# Side-chain replacements in a nanobody against a Pandoraea chaperone

The target is a type III secretion system chaperone from Pandoraea.

Target sequence: MNYTYVQEIVAACCRHASPQHLFSDDNVAELPVDDGSTLAFEITDDALLVMRIFANSQSDGAELLALLEIANASHGWYLGISPGFSDHDQRPMLFVRLDDSEIDFASVQCAIDTLNEAYRRWQHRVAMRDANSSDI

Starting nanobody, numbered sequentially: QVQLQESGGGLVQAGGSLRLSCKASGITLSLLLMTWYRQAPGKERELVALILTDGQTVTVDSVKGRFTISRDNVQNTVYLEMNNLKPEDTAVYYCNALRFYYGNNYWGQGTQVTVSS

Modelled complex:
């Protein structure tokens, strides 16, 4: 793994001026999104994890079902996504794992875009369930 | 090494019942999000039911009231109780375990359920 190269690619994809300030000593970067979610990156020995971490709220079973349905549906997409939980506060998340050999600007941008679309679909599914529940 | 083994599938007539089991080794199921999926021939795999670590369960609308997911922590096993089975329930059923942290995702080999009319 070339950590400096990967940090520079991620900073470029996120339009961040300083790769060194973006990443912690643990090779983790977290960028809050206006919708309350977090776009996060973790560089390991053999991969880059690109993560969309959901807002810190108690997981509703129905919201978690929607998250798992989106992740499952992505199986047929160009870039599949996986469900997970954040390490320290156990927030639900969706993520893409890019192996060391796959990491470039295009692959990282594709992962970010895929996770953004997946989160938008999750928001829509949750909103449609709320509309149906309030259908008097 | 982590292994999930489904069992309890088979051939049953419409209106019948089956109980699927997913027994784990190498990992403690009570610490995991456990999910049942199914895949019919020529169709996309779909969620059926899930059980959270706190014991809360959720089922999809197409099987609500007919299928029940449960967990036995002593036997380290998750069950899917299927009642009032219909031909459209015919599929291979897979159990899945999602570990907290790092997103490790484990799958069983699947068990066939066939519902004849």
């Amino acid at each position: 793994m070339n950590y400096t190269y990967v940090q520079e690619i991620v900073a470029a994809c996120c339009r961040h001026a300083s790769p060194q300030h973006l990443f912690s000593d643990d090779n983790v970067a977290e960028l809050p999104v206006d919708d309350g979610s977090t776009l996060a990156f973790e560089i390991t020995d053999d991969a880059l994890l690109v993560m969309r971490i959901f807002a810190n709220s108690q997981s509703d079973g129905a919201e978690l079902l929607a998250l798992l349905e989106i992740a499952n549906a992505s199986h047929g997409w160009y870039l599949g996504i996986s469900p997970g939980f954040s390490d320290h506060d156990q927030r639900p998340m969706l993520f893409v794992r890019l192996d060391d050999s796959e990491i470039d600007f295009a692959s990282v941008q594709c992962a970010i875009d895929t996770l953004n679309e997946a989160y938008r679909r999750w928001q829509h599914r949750v909103a449609m369930r709320d509309a149906n529940s309030s259908d008097i | 090494q982590v292994q999930l083994q489904e069992s309890g599938g088979g051939l049953v007539q419409a209106g019948g019942s089956l109980r699927l089991s997913c027994k784990a080794s190498g990992i403690t199921l009570s610490l995991l999000l456990m999910t049942w999926y199914r895949q019919a021939p020529g169709k996309e795999r779909e969620l059926v039911a899930l059980i959270l670590t706190d014991g809360q369960t959720v089922t999809v609308d197409s099987v609500k009231g007919r299928f029940t997911i449960s967990r036995d922590n002593v036997q380290n096993t998750v069950y899917l109780e299927m009642n009032n089975l219909k031909p459209e329930d015919t599929a291979v059923y897979y159990c899945n375990a999602l570990r907290f942290y790092y997103g490790n995702n484990y799958w069983g080999q699947g068990t066939q359920v066939t519902v004849s009319s």

All structures described here, and all gains, losses and unchanged outcomes, are computed rather than measured.

## Round 1: L98Q

Nanobody L98, in CDR3, rests against target P83 and F85. L98Q is predicted to impair binding severely and is discarded. The variant cannot be placed reliably on the target, plausibly because a polar amide suits these two nonpolar rings poorly.

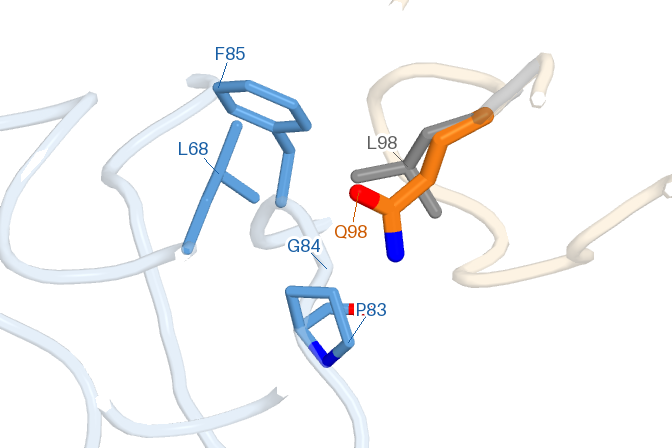
L98Q overlaid on the parent pose, with the old side chain gray, the new one orange, and target L68, P83, G84 and F85 blue. Here and below, any dashes link polar atoms that lie close in one sampled model; the text counts only contacts that most of the models share.

## Round 2: T35L+L50V+L52F+G103F

In CDR2, L50 contacts target L65 and L52 contacts target L64. T35 (CDR1) only grazes target L68, as G103 (CDR3) does target P83, G84 and F95. The combination is a much poorer predicted binder and is dropped. No dependable complex emerges; the larger side chains may crowd the interface, but no single replacement can be blamed.

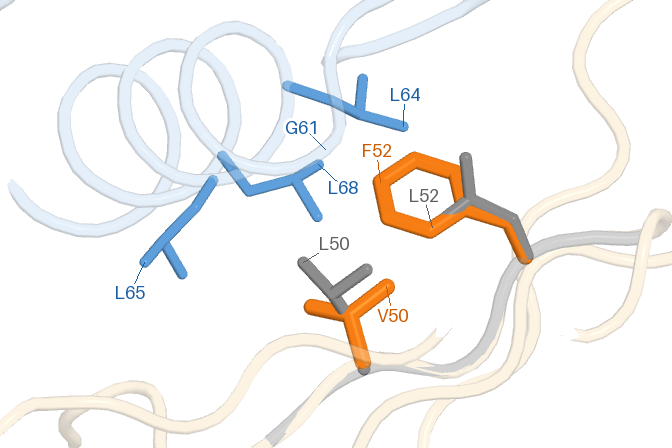
L52F and L50V overlaid on the parent pose, near target L64, L65 and L68.

## Round 3: L33Y

L33, in CDR1, touches both target L68 and F85. Tyrosine here gives a far poorer predicted binder, so leucine stays. The new contacts are uncertain, although a rigid phenol ring may be too large for this junction of helix and strand.

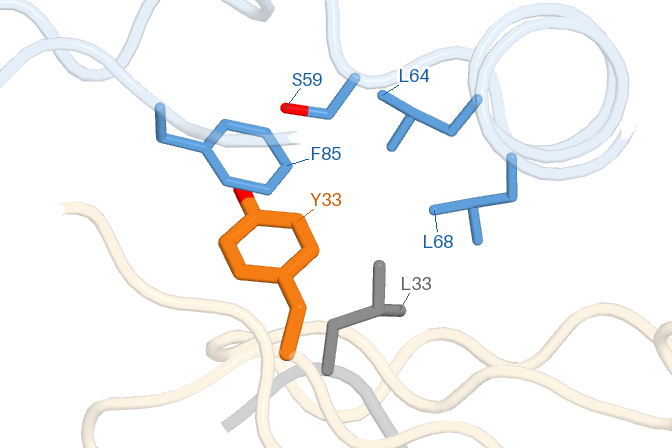
L33Y with target S59, L64, L68 and F85.

## Round 4: L98F+Y102L

Within CDR3, L98 lies against target P83 and F85, while Y102 skims target F85, D87 and F95. The pair is predicted to impair binding greatly and is not kept. Its binding geometry is unresolved. Hydrophobicity alone may be insufficient at position 98, though Y102L could also contribute.

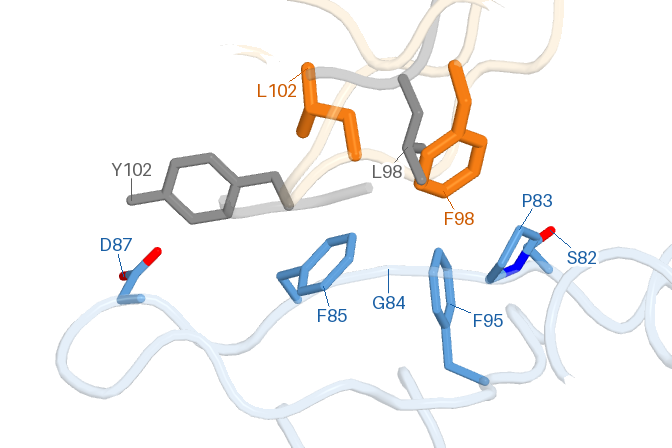
L98F+Y102L with target P83, F85, D87 and F95.

## Round 5: L50I+L52D+F100V+G103V

CDR2 residues L50 and L52 meet target L65 and L64, respectively. In CDR3, F100 contacts target F85, and G103 brushes target P83, G84 and F95. This variant is a poorer predicted binder, and the parent sequence stands. Without a trustworthy pose the cause is unclear; one candidate is the charged aspartate introduced beside a target leucine.

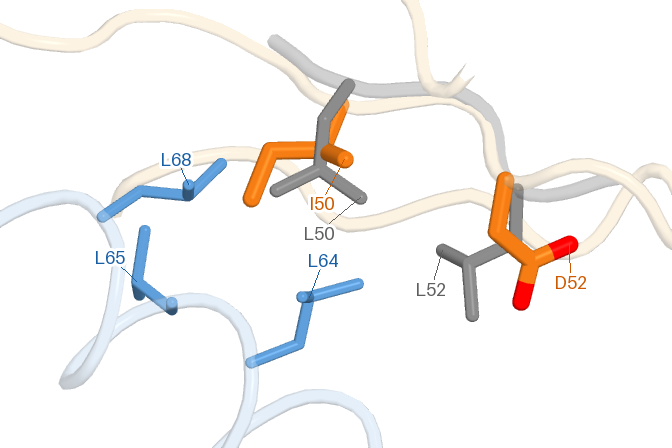
L50I and L52D with target L64, L65 and L68.

## Round 6: L50W

This replacement alters only L50, the CDR2 neighbor of target L65. It is predicted to impair binding sharply and is set aside. The variant has no well-defined placement, perhaps because the bulky indole cannot fit against the target helix.

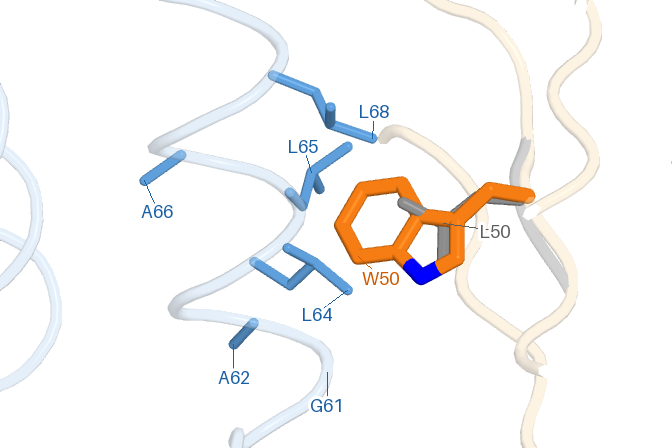
L50W overlaid on the parent pose, near target G61, L64, L65 and L68.

## Round 7: L52M+L98Y

L52 in CDR2 covers target L64, and L98 in CDR3 covers target P83 and F85. Replacing both yields a much poorer predicted binder, which is rejected. No reliable contacts can be assigned. Together with rounds 1 and 4, this suggests that position 98 prefers leucine's size and aliphatic character, although L52M is not tested separately.

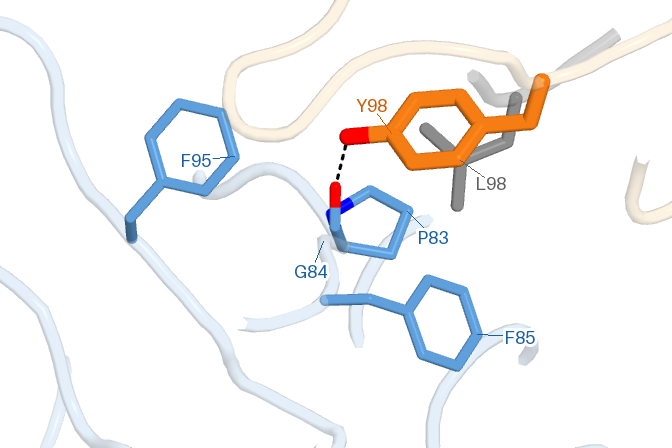
L98Y with target P83, G84, F85 and F95.

## Round 8: V58A+R99Y

V58 in CDR2 sits against target G61 and L65, whereas R99 in CDR3 has no persistent target contact. The pair is predicted to improve binding and enters the parent sequence. A58 retains both contacts, and Y99 forms no lasting ones. Elsewhere, nanobody L50 gains packing with target L64, and nanobody Q56 with target D60. The smaller alanine may let CDR2 settle closer, but an indirect contribution from Y99 remains possible.

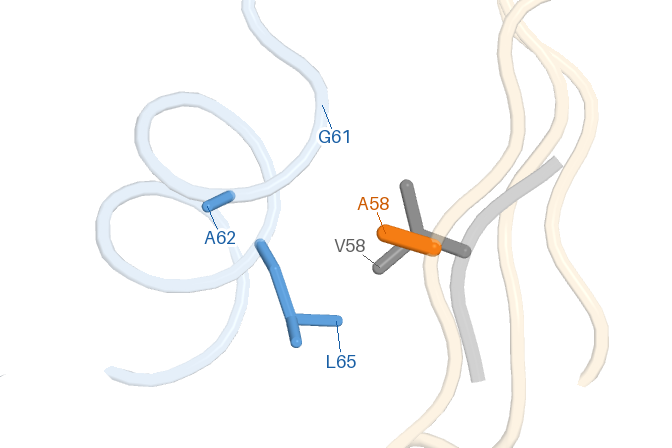
V58A with target G61, A62 and L65.

## Round 9: F100Y

In the current parent sequence, CDR3 residue F100 leans on target Q90. F100Y leaves predicted binding essentially unchanged and is not adopted. Y100 packs against target F85 and forms a backbone-to-backbone hydrogen bond with it, while nanobody Y102 loses contact with target M51. The gain and loss may cancel.

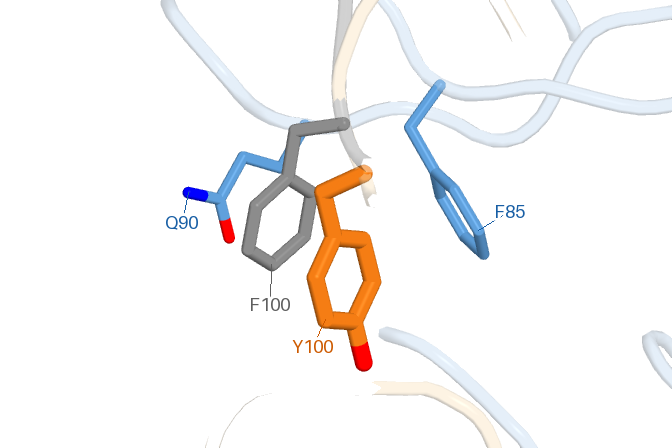
F100Y with target F85 and Q90.

## Round 10: A58S

The methyl group of A58 in CDR2 faces target G61 and L65. With serine, the nanobody is a poorer predicted binder, so alanine is retained. S58 still touches target G61 but no longer L65, suggesting that a hydroxyl is unwelcome on this nonpolar helix face.

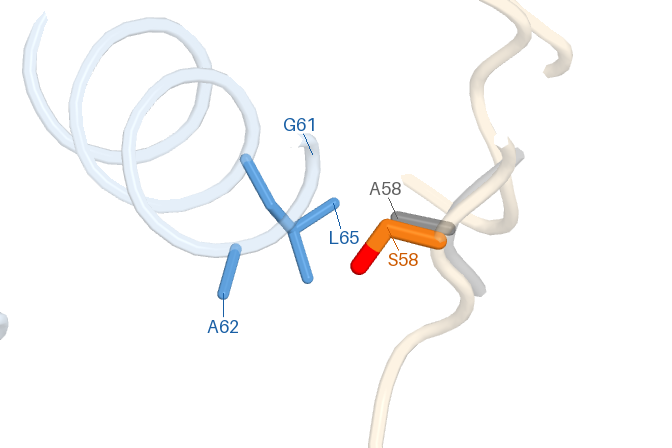
A58S with target G61, A62 and L65.

## Round 11: Y102G

Y102 in CDR3 now hydrogen-bonds to target E42 and lies against target E42, L49, M51 and M93. Removing its side chain is predicted to improve binding, and Y102G is carried forward. G102 makes only glancing contact with target F85 and D87, and nanobody F100 loses target Q90. These contacts do not explain the gain; glycine may allow a less strained loop.

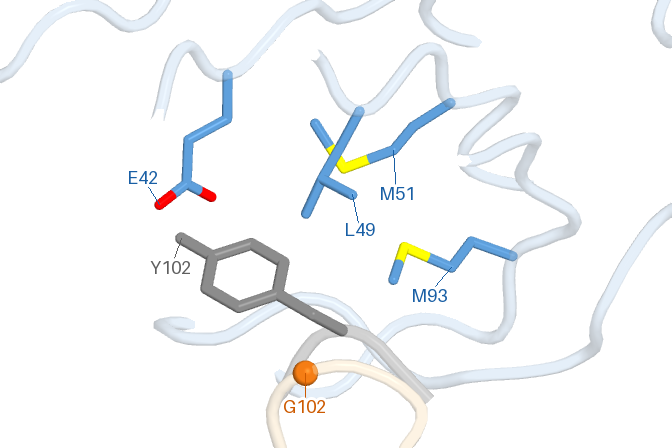
Y102G with target E42, L49, M51 and M93.

## Round 12: G103P

G103 in CDR3 has only marginal contact with target P83, G84 and F95. The proline variant is a better predicted binder and becomes the parent sequence. P103 packs against target F95, so its ring probably adds nonpolar contact and may also steady the loop beside the flexible G102.

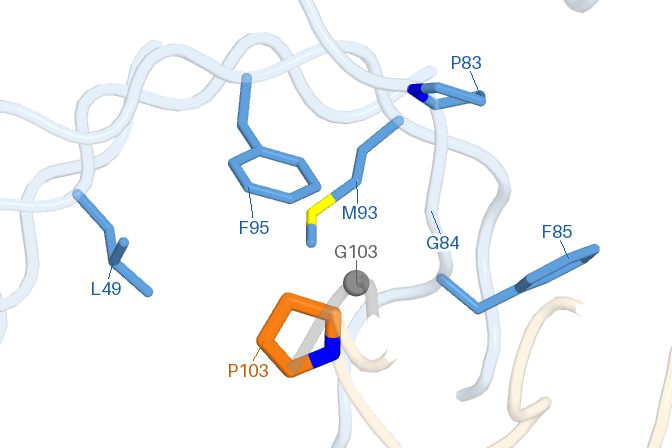
G103P with target P83, G84, F85 and F95.

## Round 13: T53N+D54N+F100Y+N105Q

F100 in CDR3 contacts target F85 at this stage. T53 and D54 in CDR2, and N105 in CDR3, have no consistent target partner. Together the replacements are predicted to improve binding, and all are kept. Y100 stays against target F85, Q105 just reaches target P83, and N53 and N54 make no stable contact. The contacts offer little explanation, and the gain cannot be assigned to F100Y, which is neutral alone in an earlier parent sequence.

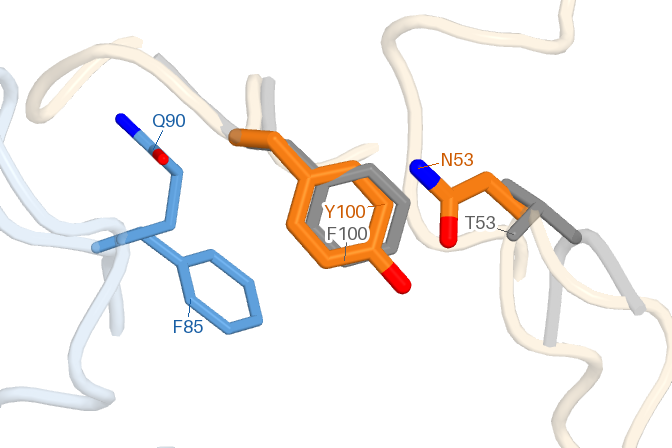
F100Y and T53N, shown with target F85 and Q90.

## Round 14: G102T

By now, the backbone of CDR3 residue G102 hydrogen-bonds to the backbone of target F85. Threonine is predicted to impair binding, and glycine remains. T102 loses that bond and merely brushes target F85, possibly because its branched side chain disfavors the required backbone shape.

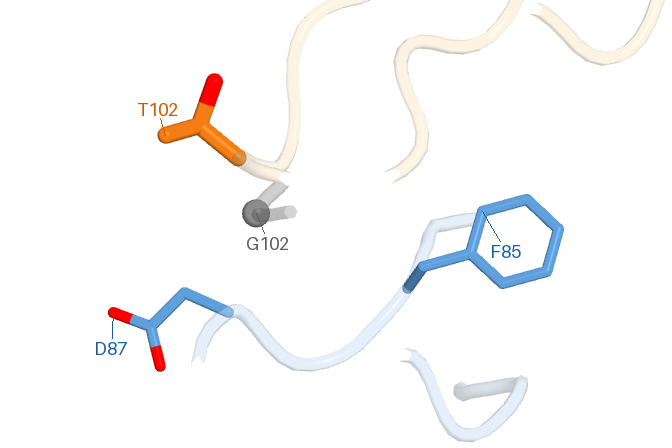
G102T with target F85 and D87.

## Round 15: Y101G+G102K

In CDR3, Y101 rests on target Q90, and G102 makes its backbone bond to target F85. The double replacement produces a poorer predicted binder and is not retained. K102 forms a salt bridge with target E42, while G101 lacks a steady contact. The new charge pair apparently fails to offset the lost packing and backbone bond, though the two replacements are not separated.

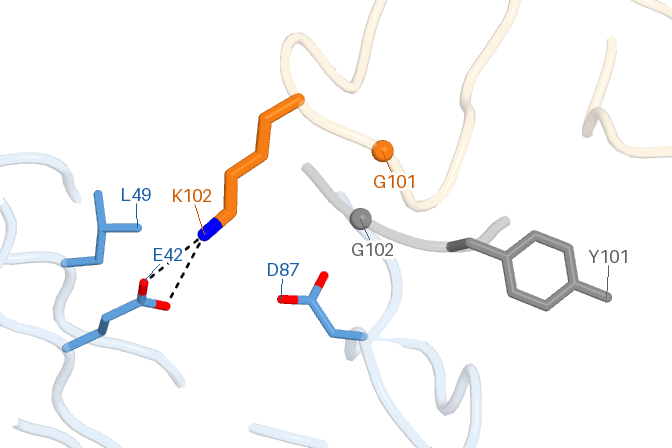
Y101G+G102K with target E42, L49 and D87, the parent nanobody overlaid on the new pose.

## Final design and target preferences

The best design carries T53N+D54N+V58A+R99Y+F100Y+Y102G+G103P+N105Q. It is a far better predicted binder than the starting nanobody, with a confidently modelled interface.

Final sequence: QVQLQESGGGLVQAGGSLRLSCKASGITLSLLLMTWYRQAPGKERELVALILNNGQTATVDSVKGRFTISRDNVQNTVYLEMNNLKPEDTAVYYCNALYYYGPNQYWGQGTQVTVSS

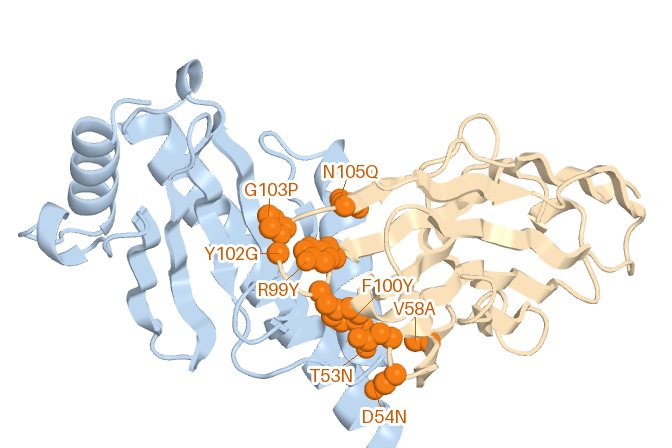
The whole final complex, with the target pale blue, the nanobody pale orange, and side chains that differ from the start as orange spheres.

The predictions favor a closely fitted, mostly nonpolar surface over target L64, L65 and L68, supplied by nanobody L33, T35, L47, L50, L52, A58 and V60. Hydrogen bonds flank this patch: nanobody Q56 reaches the backbone of target S59 and G61, and framework R45 reaches target N72 and H75, with nanobody Y37 also resting on N72. These flanking positions are not varied.

Along the target strands, the predictions favor leucine at nanobody position 98 against target P83 and F85, an aromatic ring at 100 against target F85, and tyrosine at 101 beside target Q90. Glycine is preferred at 102, where the backbone pairs with target F85, and proline at 103 against target F95.

They disfavor bulky aromatics at nanobody positions 33 and 50, polar groups at 58 and 98, and probably aromatics at 98. At 102, every side chain compared with glycine gives a poorer predicted binder, even with added contacts, which suggests that loop shape matters more there than reach.